# Side-chain substitutions in a nanobody against a molybdopterin synthase sulfur carrier

The target was the sulfur carrier subunit of molybdopterin synthase from Acetobacter, a small protein involved in making the molybdenum cofactor. The site was a largely nonpolar patch formed by helices, nearby loops and a little of one strand. The binder was a 124-residue nanobody (VHH).

Target sequence: MSVTVLYFAALRERLGKSSETASLHDATTVGEWIAAQGRVDPALADAFAGSGAIRVAVNKTLADLHAPLTDGDELALFPPMTGG

Starting nanobody: QVQLQESGGGLVQAGGSLKLSCTASGLDFFLYSMGWFRQIARKKREFVASISAIGNSTNYLDSVKGRFIISRDDAKNTLYLQMNSLKPEDTAVYYCAAQGLLKGILTEDEADYWGQGTQVTVSS

Predicted structure:
Amino acid sequence: MSVTVLYFAALRERLGKSSETASLHDATTVGEWIAAQGRVDPALADAFAGSGAIRVAVNKTLADLHAPLTDGDELALFPPMTGG
Amino acid sequence: QVQLQESGGGLVQAGGSLKLSCTASGLDFFLYSMGWFRQIARKKREFVASISAIGNSTNYLDSVKGRFIISRDDAKNTLYLQMNSLKPEDTAVYYCAAQGLLKGILTEDEADYWGQGTQVTVSS
């Protein structure tokens, strides 16, 4: 079971990739997936420990850590958009 | 109902050690960056140490580096602060704080939950 992950803006630059197909790790929510993937991807773990906030979207809809995540979903990770 | 409960404070002589604990309930502890802040009498609360939700990345106030060690046990929903080589200037009320992992580095302004504090008093 898998999820397609998209990385935007400073996250794309920091991680050196714009997308990947990743294992779902039996996660049922965005938060569970982030925790599980961070255990096998140190660069991702470092990004979430960094200075900037991170926003998430599931299937193009803004979401939070408790949002459901299922096989075949698209998860986008991006910094918040700030004015000017 | 989220609760953070600190314990382990007390009176200790300079050069001594204390270990603080913060037990969390009512939240998915593994999704939170955790940290310690302290308030010296009549001063603003200041950051002491933090540990990230994933990867266990730590940050320390410069004046406590090498003396204090932050750690977490996600199975016990507990955050720790081992304080060694204590100095009178470490005297303060120590607060546990939790911040959801999407908010970035733990800061006083962005913390979601706070404990009630535990007093640490270091005598000279």

Numbering runs sequentially along each chain and follows no antibody scheme. All structures and changes in binding described here came from computation, and none was measured. Each design was made from the running best and compared with it.

In the starting model, the nanobody's CDR1 residues F30 and L31 rested on the target's G31, E32, A35 and L65. From CDR2, S52 and I54 covered the target's A35, A45, F48 and A49. From CDR3, L101 and L102 met the target's I34, F48, V56 and L65, while I105 lay along its G50 and S51. Both chains had an I54, so I specify which is meant.

## Design 1: L102F

L102F scored below the starting design. The CDR3 leucine had packed against the target's F48, V56 and L65, and its backbone had hydrogen-bonded to that of the target's I54. With phenylalanine, no reliable pose emerged. A rigid ring may have been too bulky for a spot where the backbone also had to sit close.

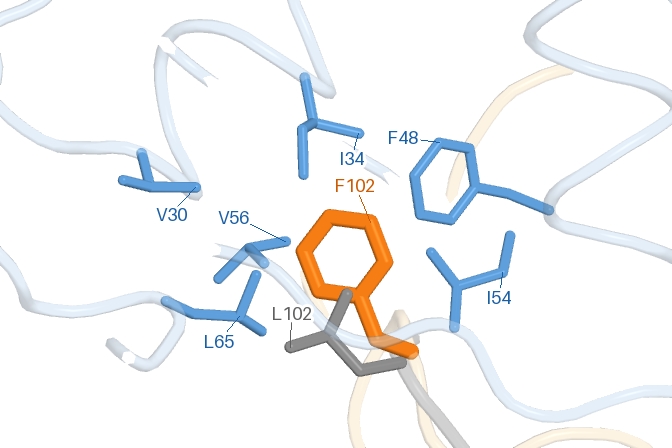
L102F laid onto the earlier pose near target F48, I54, V56 and L65, with the old side chain gray, the new one orange and target residues blue. Dashes in these pictures mark polar contacts in a single prediction; only those that persist from model to model count as bonds in the text.

## Design 2: I54Y

Tyrosine at the nanobody's position 54, in CDR2, also scored below the start. Isoleucine had rested on the target's A35, A45 and F48, whereas the variant could not be placed with confidence. That nonpolar helical surface probably accommodated a compact side chain more easily than a long ring ending in a hydroxyl.

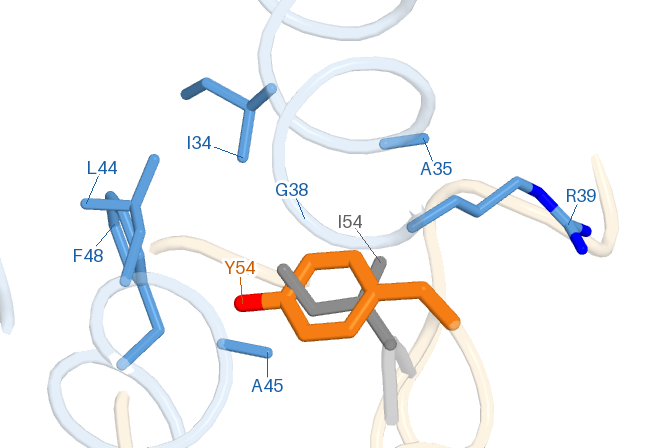
I54Y with target residues including A35, G38, A45 and F48.

## Design 3: S57R

S57R scored above the start and became the running best. The CDR2 serine had only grazed the target's A49. Arginine packed along the target's A49 and D46, formed a salt bridge with D46 and hydrogen-bonded to the backbone of P42. Its reach and positive charge plausibly outweighed the accompanying loss of packing between the nanobody's S52 and the target's A49.

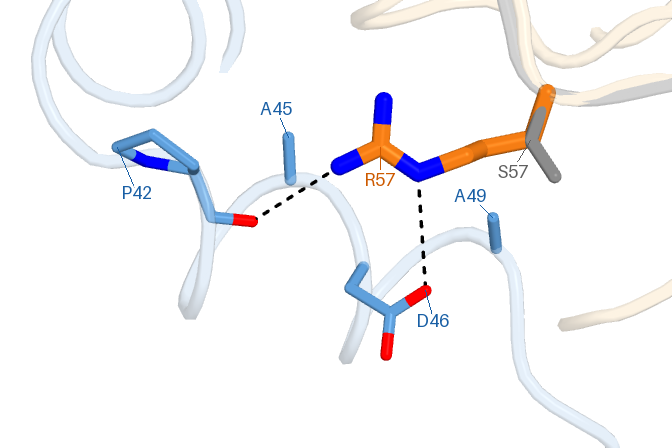
S57R with target P42, A45, D46 and A49.

## Design 4: Q99R

Adding Q99R gave a design that scored above the running best, so both arginines were carried forward. Neither glutamine nor arginine at this CDR3 position touched the target steadily. Elsewhere, the nanobody's S52 regained the target's A49, I105 also settled on A49, and N56 packed on the target's A45. The benefit was presumably indirect, perhaps through the way the loops were held.

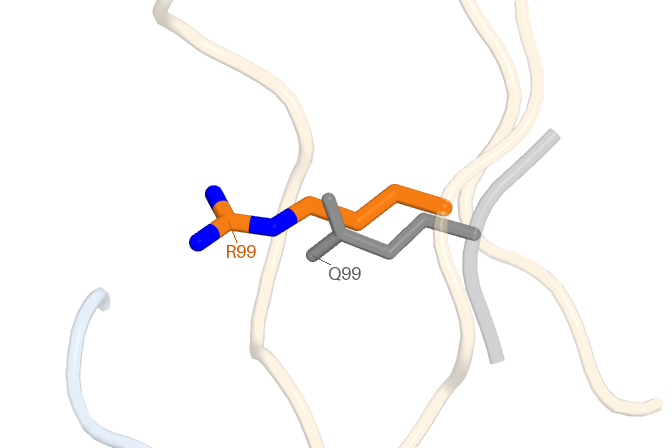
Q99R, with no target residue close enough to be drawn.

## Design 5: N56Y

N56Y scored about level with the running best and was not kept. The CDR2 asparagine had packed on the target's A45 and hydrogen-bonded to D46, while tyrosine made no lasting contact. Meanwhile, the nanobody's I54 picked up packing on the target's I34 and A35, which may have offset the loss.

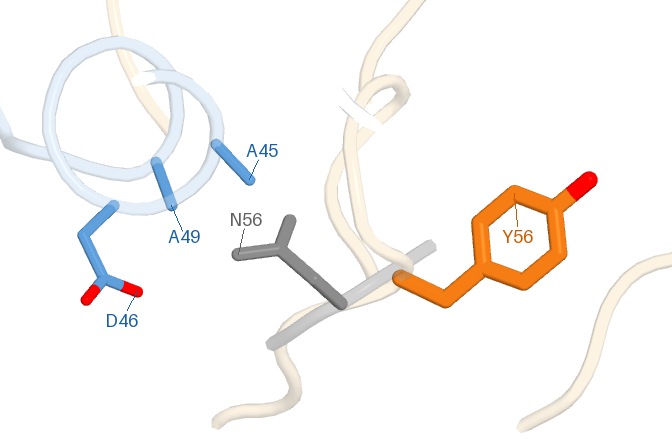
N56Y with target A45, D46 and A49.

## Design 6: S52N

With S52N, the design scored far below the running best. Both side chains at this CDR2 position packed on the target's A49. The nanobody's N56 lost its packing on the target's A45, and I105 gained packing on the target's G50 and S51. The larger amide may have nudged the neighboring loops, though these shifts hardly explained the size of the drop.

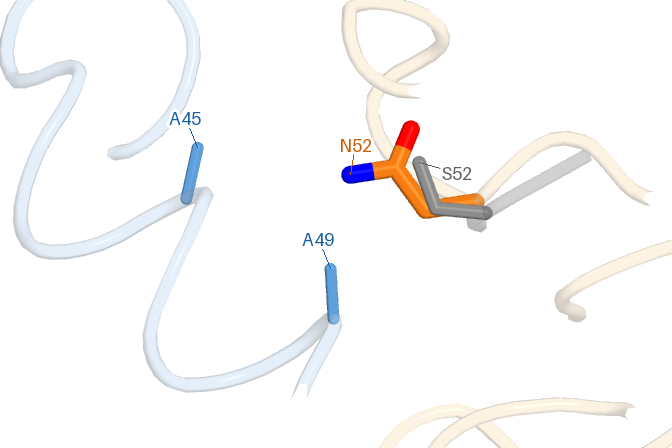
S52N with target A45 and A49.

## Design 7: I54T

I54T in the nanobody scored far below the running best. By this stage, the isoleucine lay on the target's G38 and A45, and threonine kept only A45. Threonine branches like isoleucine but is shorter and more polar. It likely fell short of covering the helix at G38, where the lack of a side chain leaves the covering to the binder.

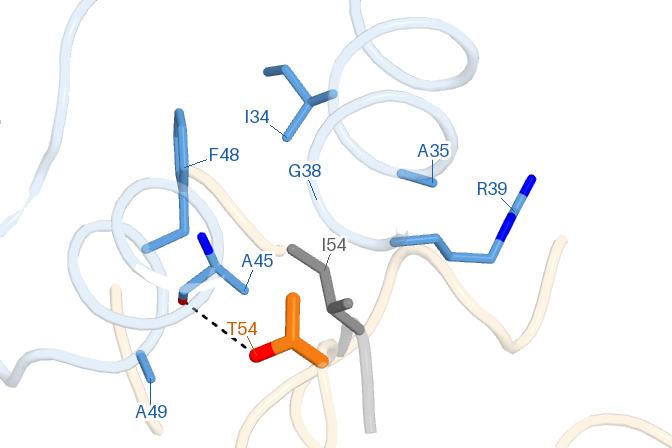
I54T with target residues including A35, G38, A45 and F48.

## Design 8: F30I

F30I came in below the running best. The CDR1 phenylalanine had packed on the target's E32 and A35, but isoleucine merely brushed A35 and R39. The broad ring seemed better suited to lying across this helix. The nanobody's D28 also ended up near the target's E32, a pairing of negative charges that may have added to the cost.

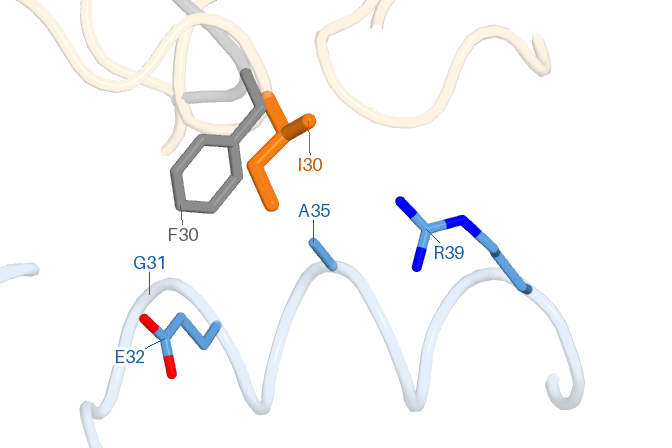
F30I with target G31, E32, A35 and R39.

## Design 9: L31M

Methionine in place of CDR1's L31 scored below the running best. It kept leucine's packing on the target's G31 and L65 and extended to H66, so lost contacts were not the explanation. A more flexible chain can cost more to hold in place, which may have mattered here.

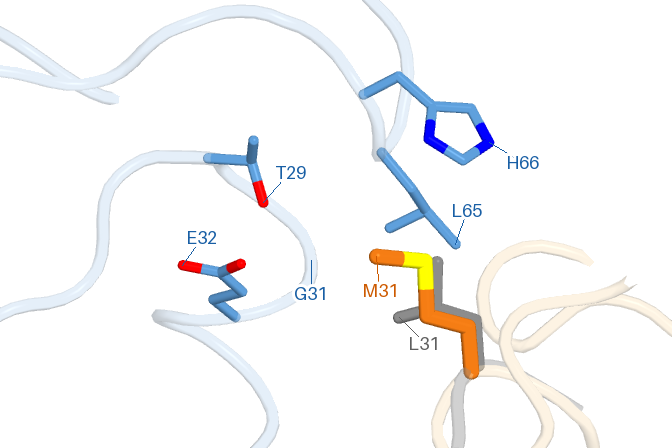
L31M with target residues including G31, L65 and H66.

## Design 10: K103M

K103M likewise scored below the running best. Lysine and methionine at this CDR3 position both skimmed the target's loop at S51, G52 and A53, leaving no clear structural explanation. A mostly exposed position might simply have suited a charged side chain better than a greasy one.

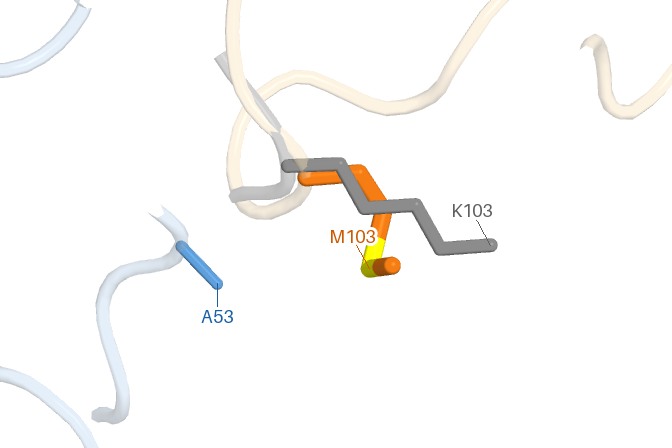
K103M with target A53.

## Design 11: L101K

The L101K design fell far below the running best. This CDR3 leucine had sat against the target's I34, F48 and L65, and the lysine variant had no dependable pose. Placing a charge among those hydrophobic side chains would mean stripping away its water without supplying a partner, a likely reason for the result.

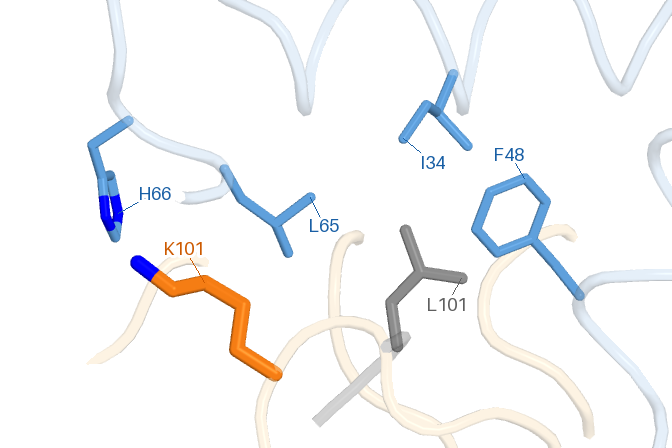
L101K laid onto the earlier pose, with target I34, F48, L65 and H66.

## Design 12: D28N

Although D28N was a modest chemical change in CDR1, it scored far below the running best. Aspartate and asparagine each made only glancing contact with the target's H66, and the nanobody's L102 gained packing on the target's D64. These contacts did not account for the drop. The carboxylate may have mattered for its attraction to the histidine or for the shape of CDR1.

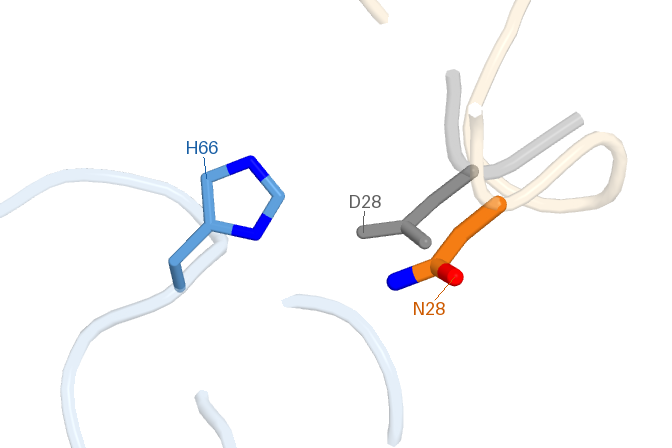
D28N with target H66.

## Design 13: L101T

Threonine at the nanobody's position 101 scored far below the running best. Leucine's packing on the target's I34, F48 and L65 gave way to an uncertain pose. Threonine carries no charge, so charge was not the only way to upset this position. It was probably too short and too polar to fill the hydrophobic patch.

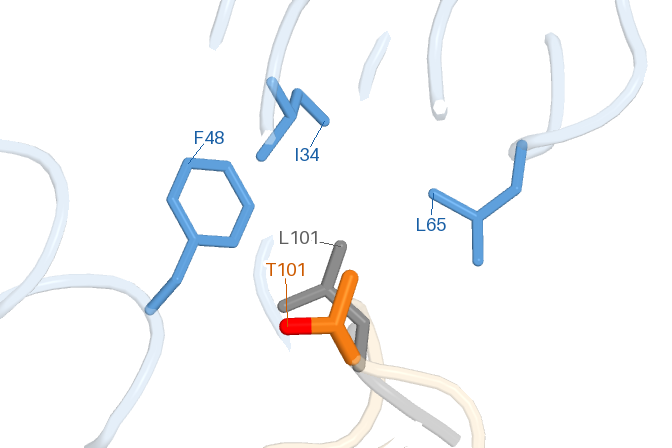
L101T with target I34, F48 and L65.

## Design 14: D28A

D28A scored far below the running best as well. The aspartate had made little contact with the target's H66, yet the alanine variant could not be positioned reliably. Since asparagine had also fared poorly, the shared loss of the carboxylate looked like the cause, although how it helped remained unclear.

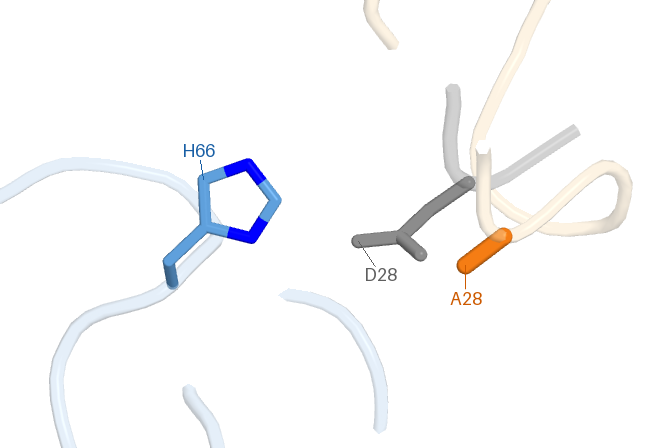
D28A with target H66.

## Design 15: G104P

Proline at CDR3's G104 put the score far below that of the running best. Glycine had passed lightly over the target's F48, G50 and G52, while proline yielded no trustworthy pose. Proline restricts the backbone and removes its amide hydrogen. That may have distorted the stretch between the nanobody's L102 and I105, both of which had formed backbone hydrogen bonds with the target.

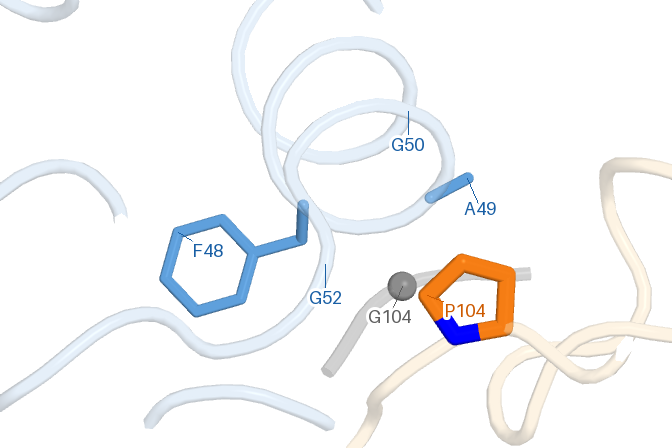
G104P with target F48, A49, G50 and G52.

## Design 16: I54N

The nanobody's I54N substitution scored far below the running best. Isoleucine had covered the target's G38 and A45, and with asparagine the placement became uncertain. Taken with threonine and tyrosine, this suggested a need for a medium-sized, fully nonpolar side chain, since all three replacements brought a polar group and changed the shape.

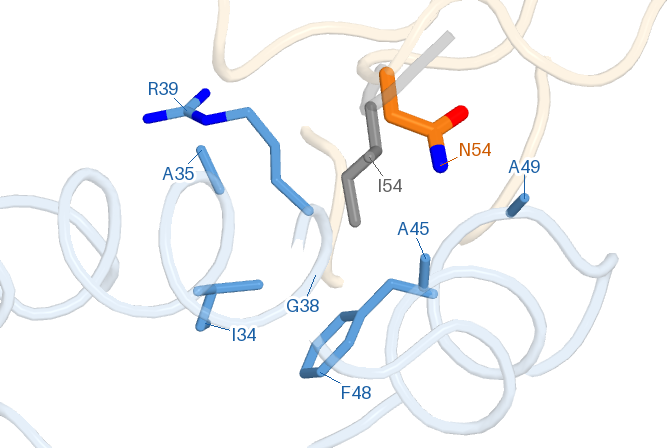
I54N with target residues including A35, G38, A45 and F48.

## Design 17: G55F

G55F landed far below the running best. The CDR2 glycine had no steady contact with the target, and the phenylalanine variant had no convincing pose. Glycine can adopt backbone angles that other residues resist, so the loop may have needed it to turn. Crowding by the new ring was another possibility.

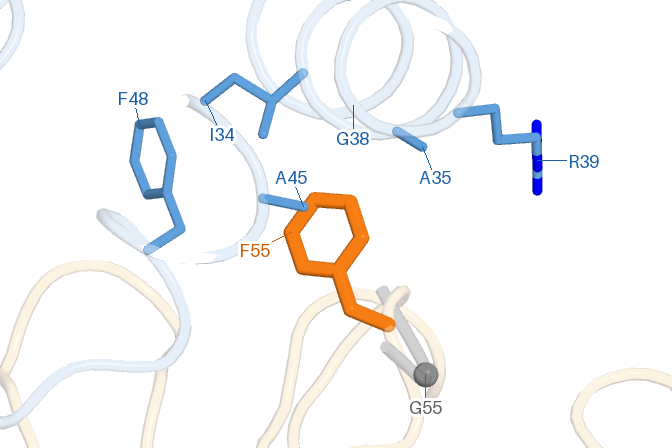
G55F with target residues including G38, R39, A45 and F48.

## Design 18: L101M

L101M scored above the running best and was carried forward with the two arginines. Methionine packed on the same target residues as leucine had: I34, F48 and L65. Any advantage therefore seemed to lie in the quality of the fit. Unlike lysine or threonine, methionine kept the position nonpolar, and its unbranched chain may have molded more closely to the patch.

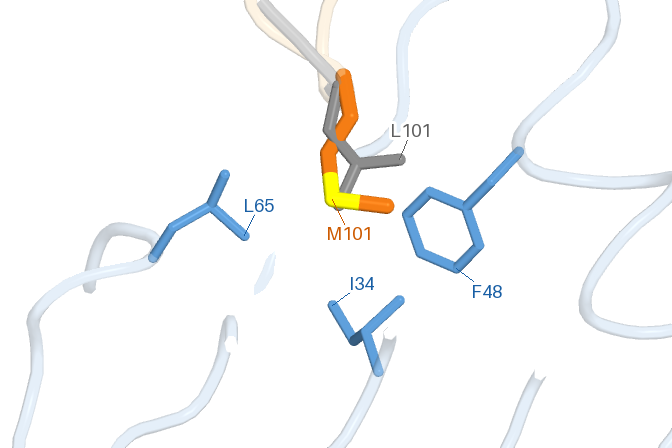
L101M with target I34, F48 and L65.

## Design 19: M101Y

M101Y scored far below the new running best, so methionine stayed. Its packing on the target's I34, F48 and L65 was replaced by a pose too uncertain to interpret. Tyrosine's stiff ring and hydroxyl probably could not fit a space that had accepted leucine and methionine.

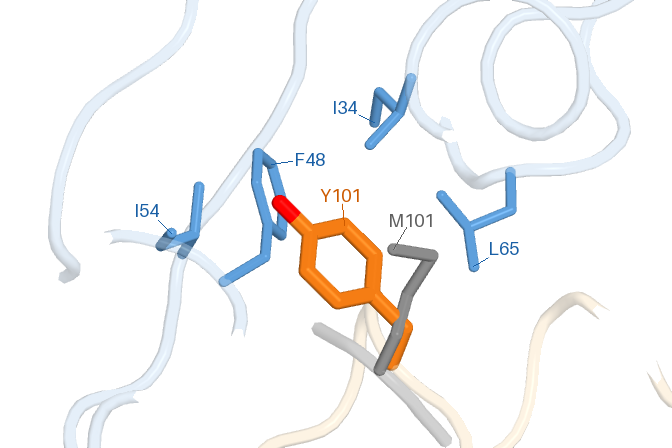
M101Y laid onto the earlier pose, with target I34, F48, I54 and L65.

## The best design

The best design overall was S57R+Q99R+L101M. It scored far above the start, and its interface was predicted with confidence.

Final nanobody: QVQLQESGGGLVQAGGSLKLSCTASGLDFFLYSMGWFRQIARKKREFVASISAIGNRTNYLDSVKGRFIISRDDAKNTLYLQMNSLKPEDTAVYYCAARGMLKGILTEDEADYWGQGTQVTVSS

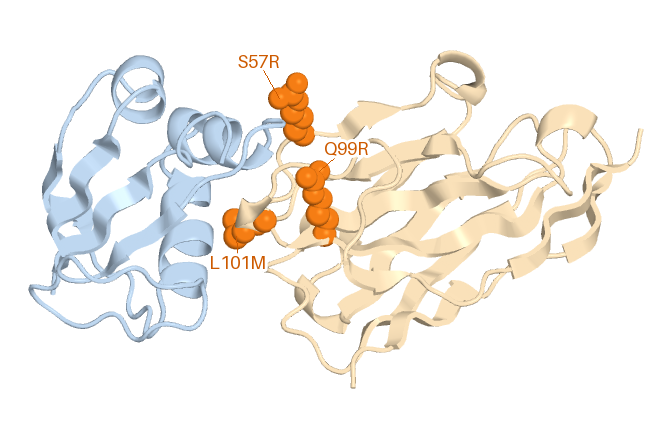
The whole final complex, with the target pale blue, the nanobody pale orange and the side chains that differ from the start as orange spheres.

## What the predictions favored for this target

The modelled interface centered on the target's hydrophobic I34, F48 and L65. The predictions favored aliphatic-type side chains of moderate size against them: methionine, ahead of leucine, at binder position 101, and leucine at 102. Aromatic rings fared poorly at both positions, as did lysine and threonine at 101. Backbone hydrogen bonds from the binder's L102 to the target's I54, and from its I105 to the target's G50, also held CDR3.

Around that core, the predictions favored the binder's F30 across the target's E32 and A35, its L31 against G31, L65 and H66, and its I54 over G38 and A45. Near the target's A49, they preferred a small serine at binder position 52 and a long arginine at 57. That arginine's salt bridge to the target's D46 was not evident in the final model, so it was a less certain feature than its packing on A49. Binder position 56 tolerated either asparagine or tyrosine.

The predictions also favored binder residues that seemed peripheral: R99, K103, the glycines at 55 and 104, and D28, which hydrogen-bonded to the target's H66 in the final model. The changes they argued against were putting polar groups or extra bulk into the hydrophobic core, removing the charge at 28 or 103, and placing a ring or proline at those loop glycines.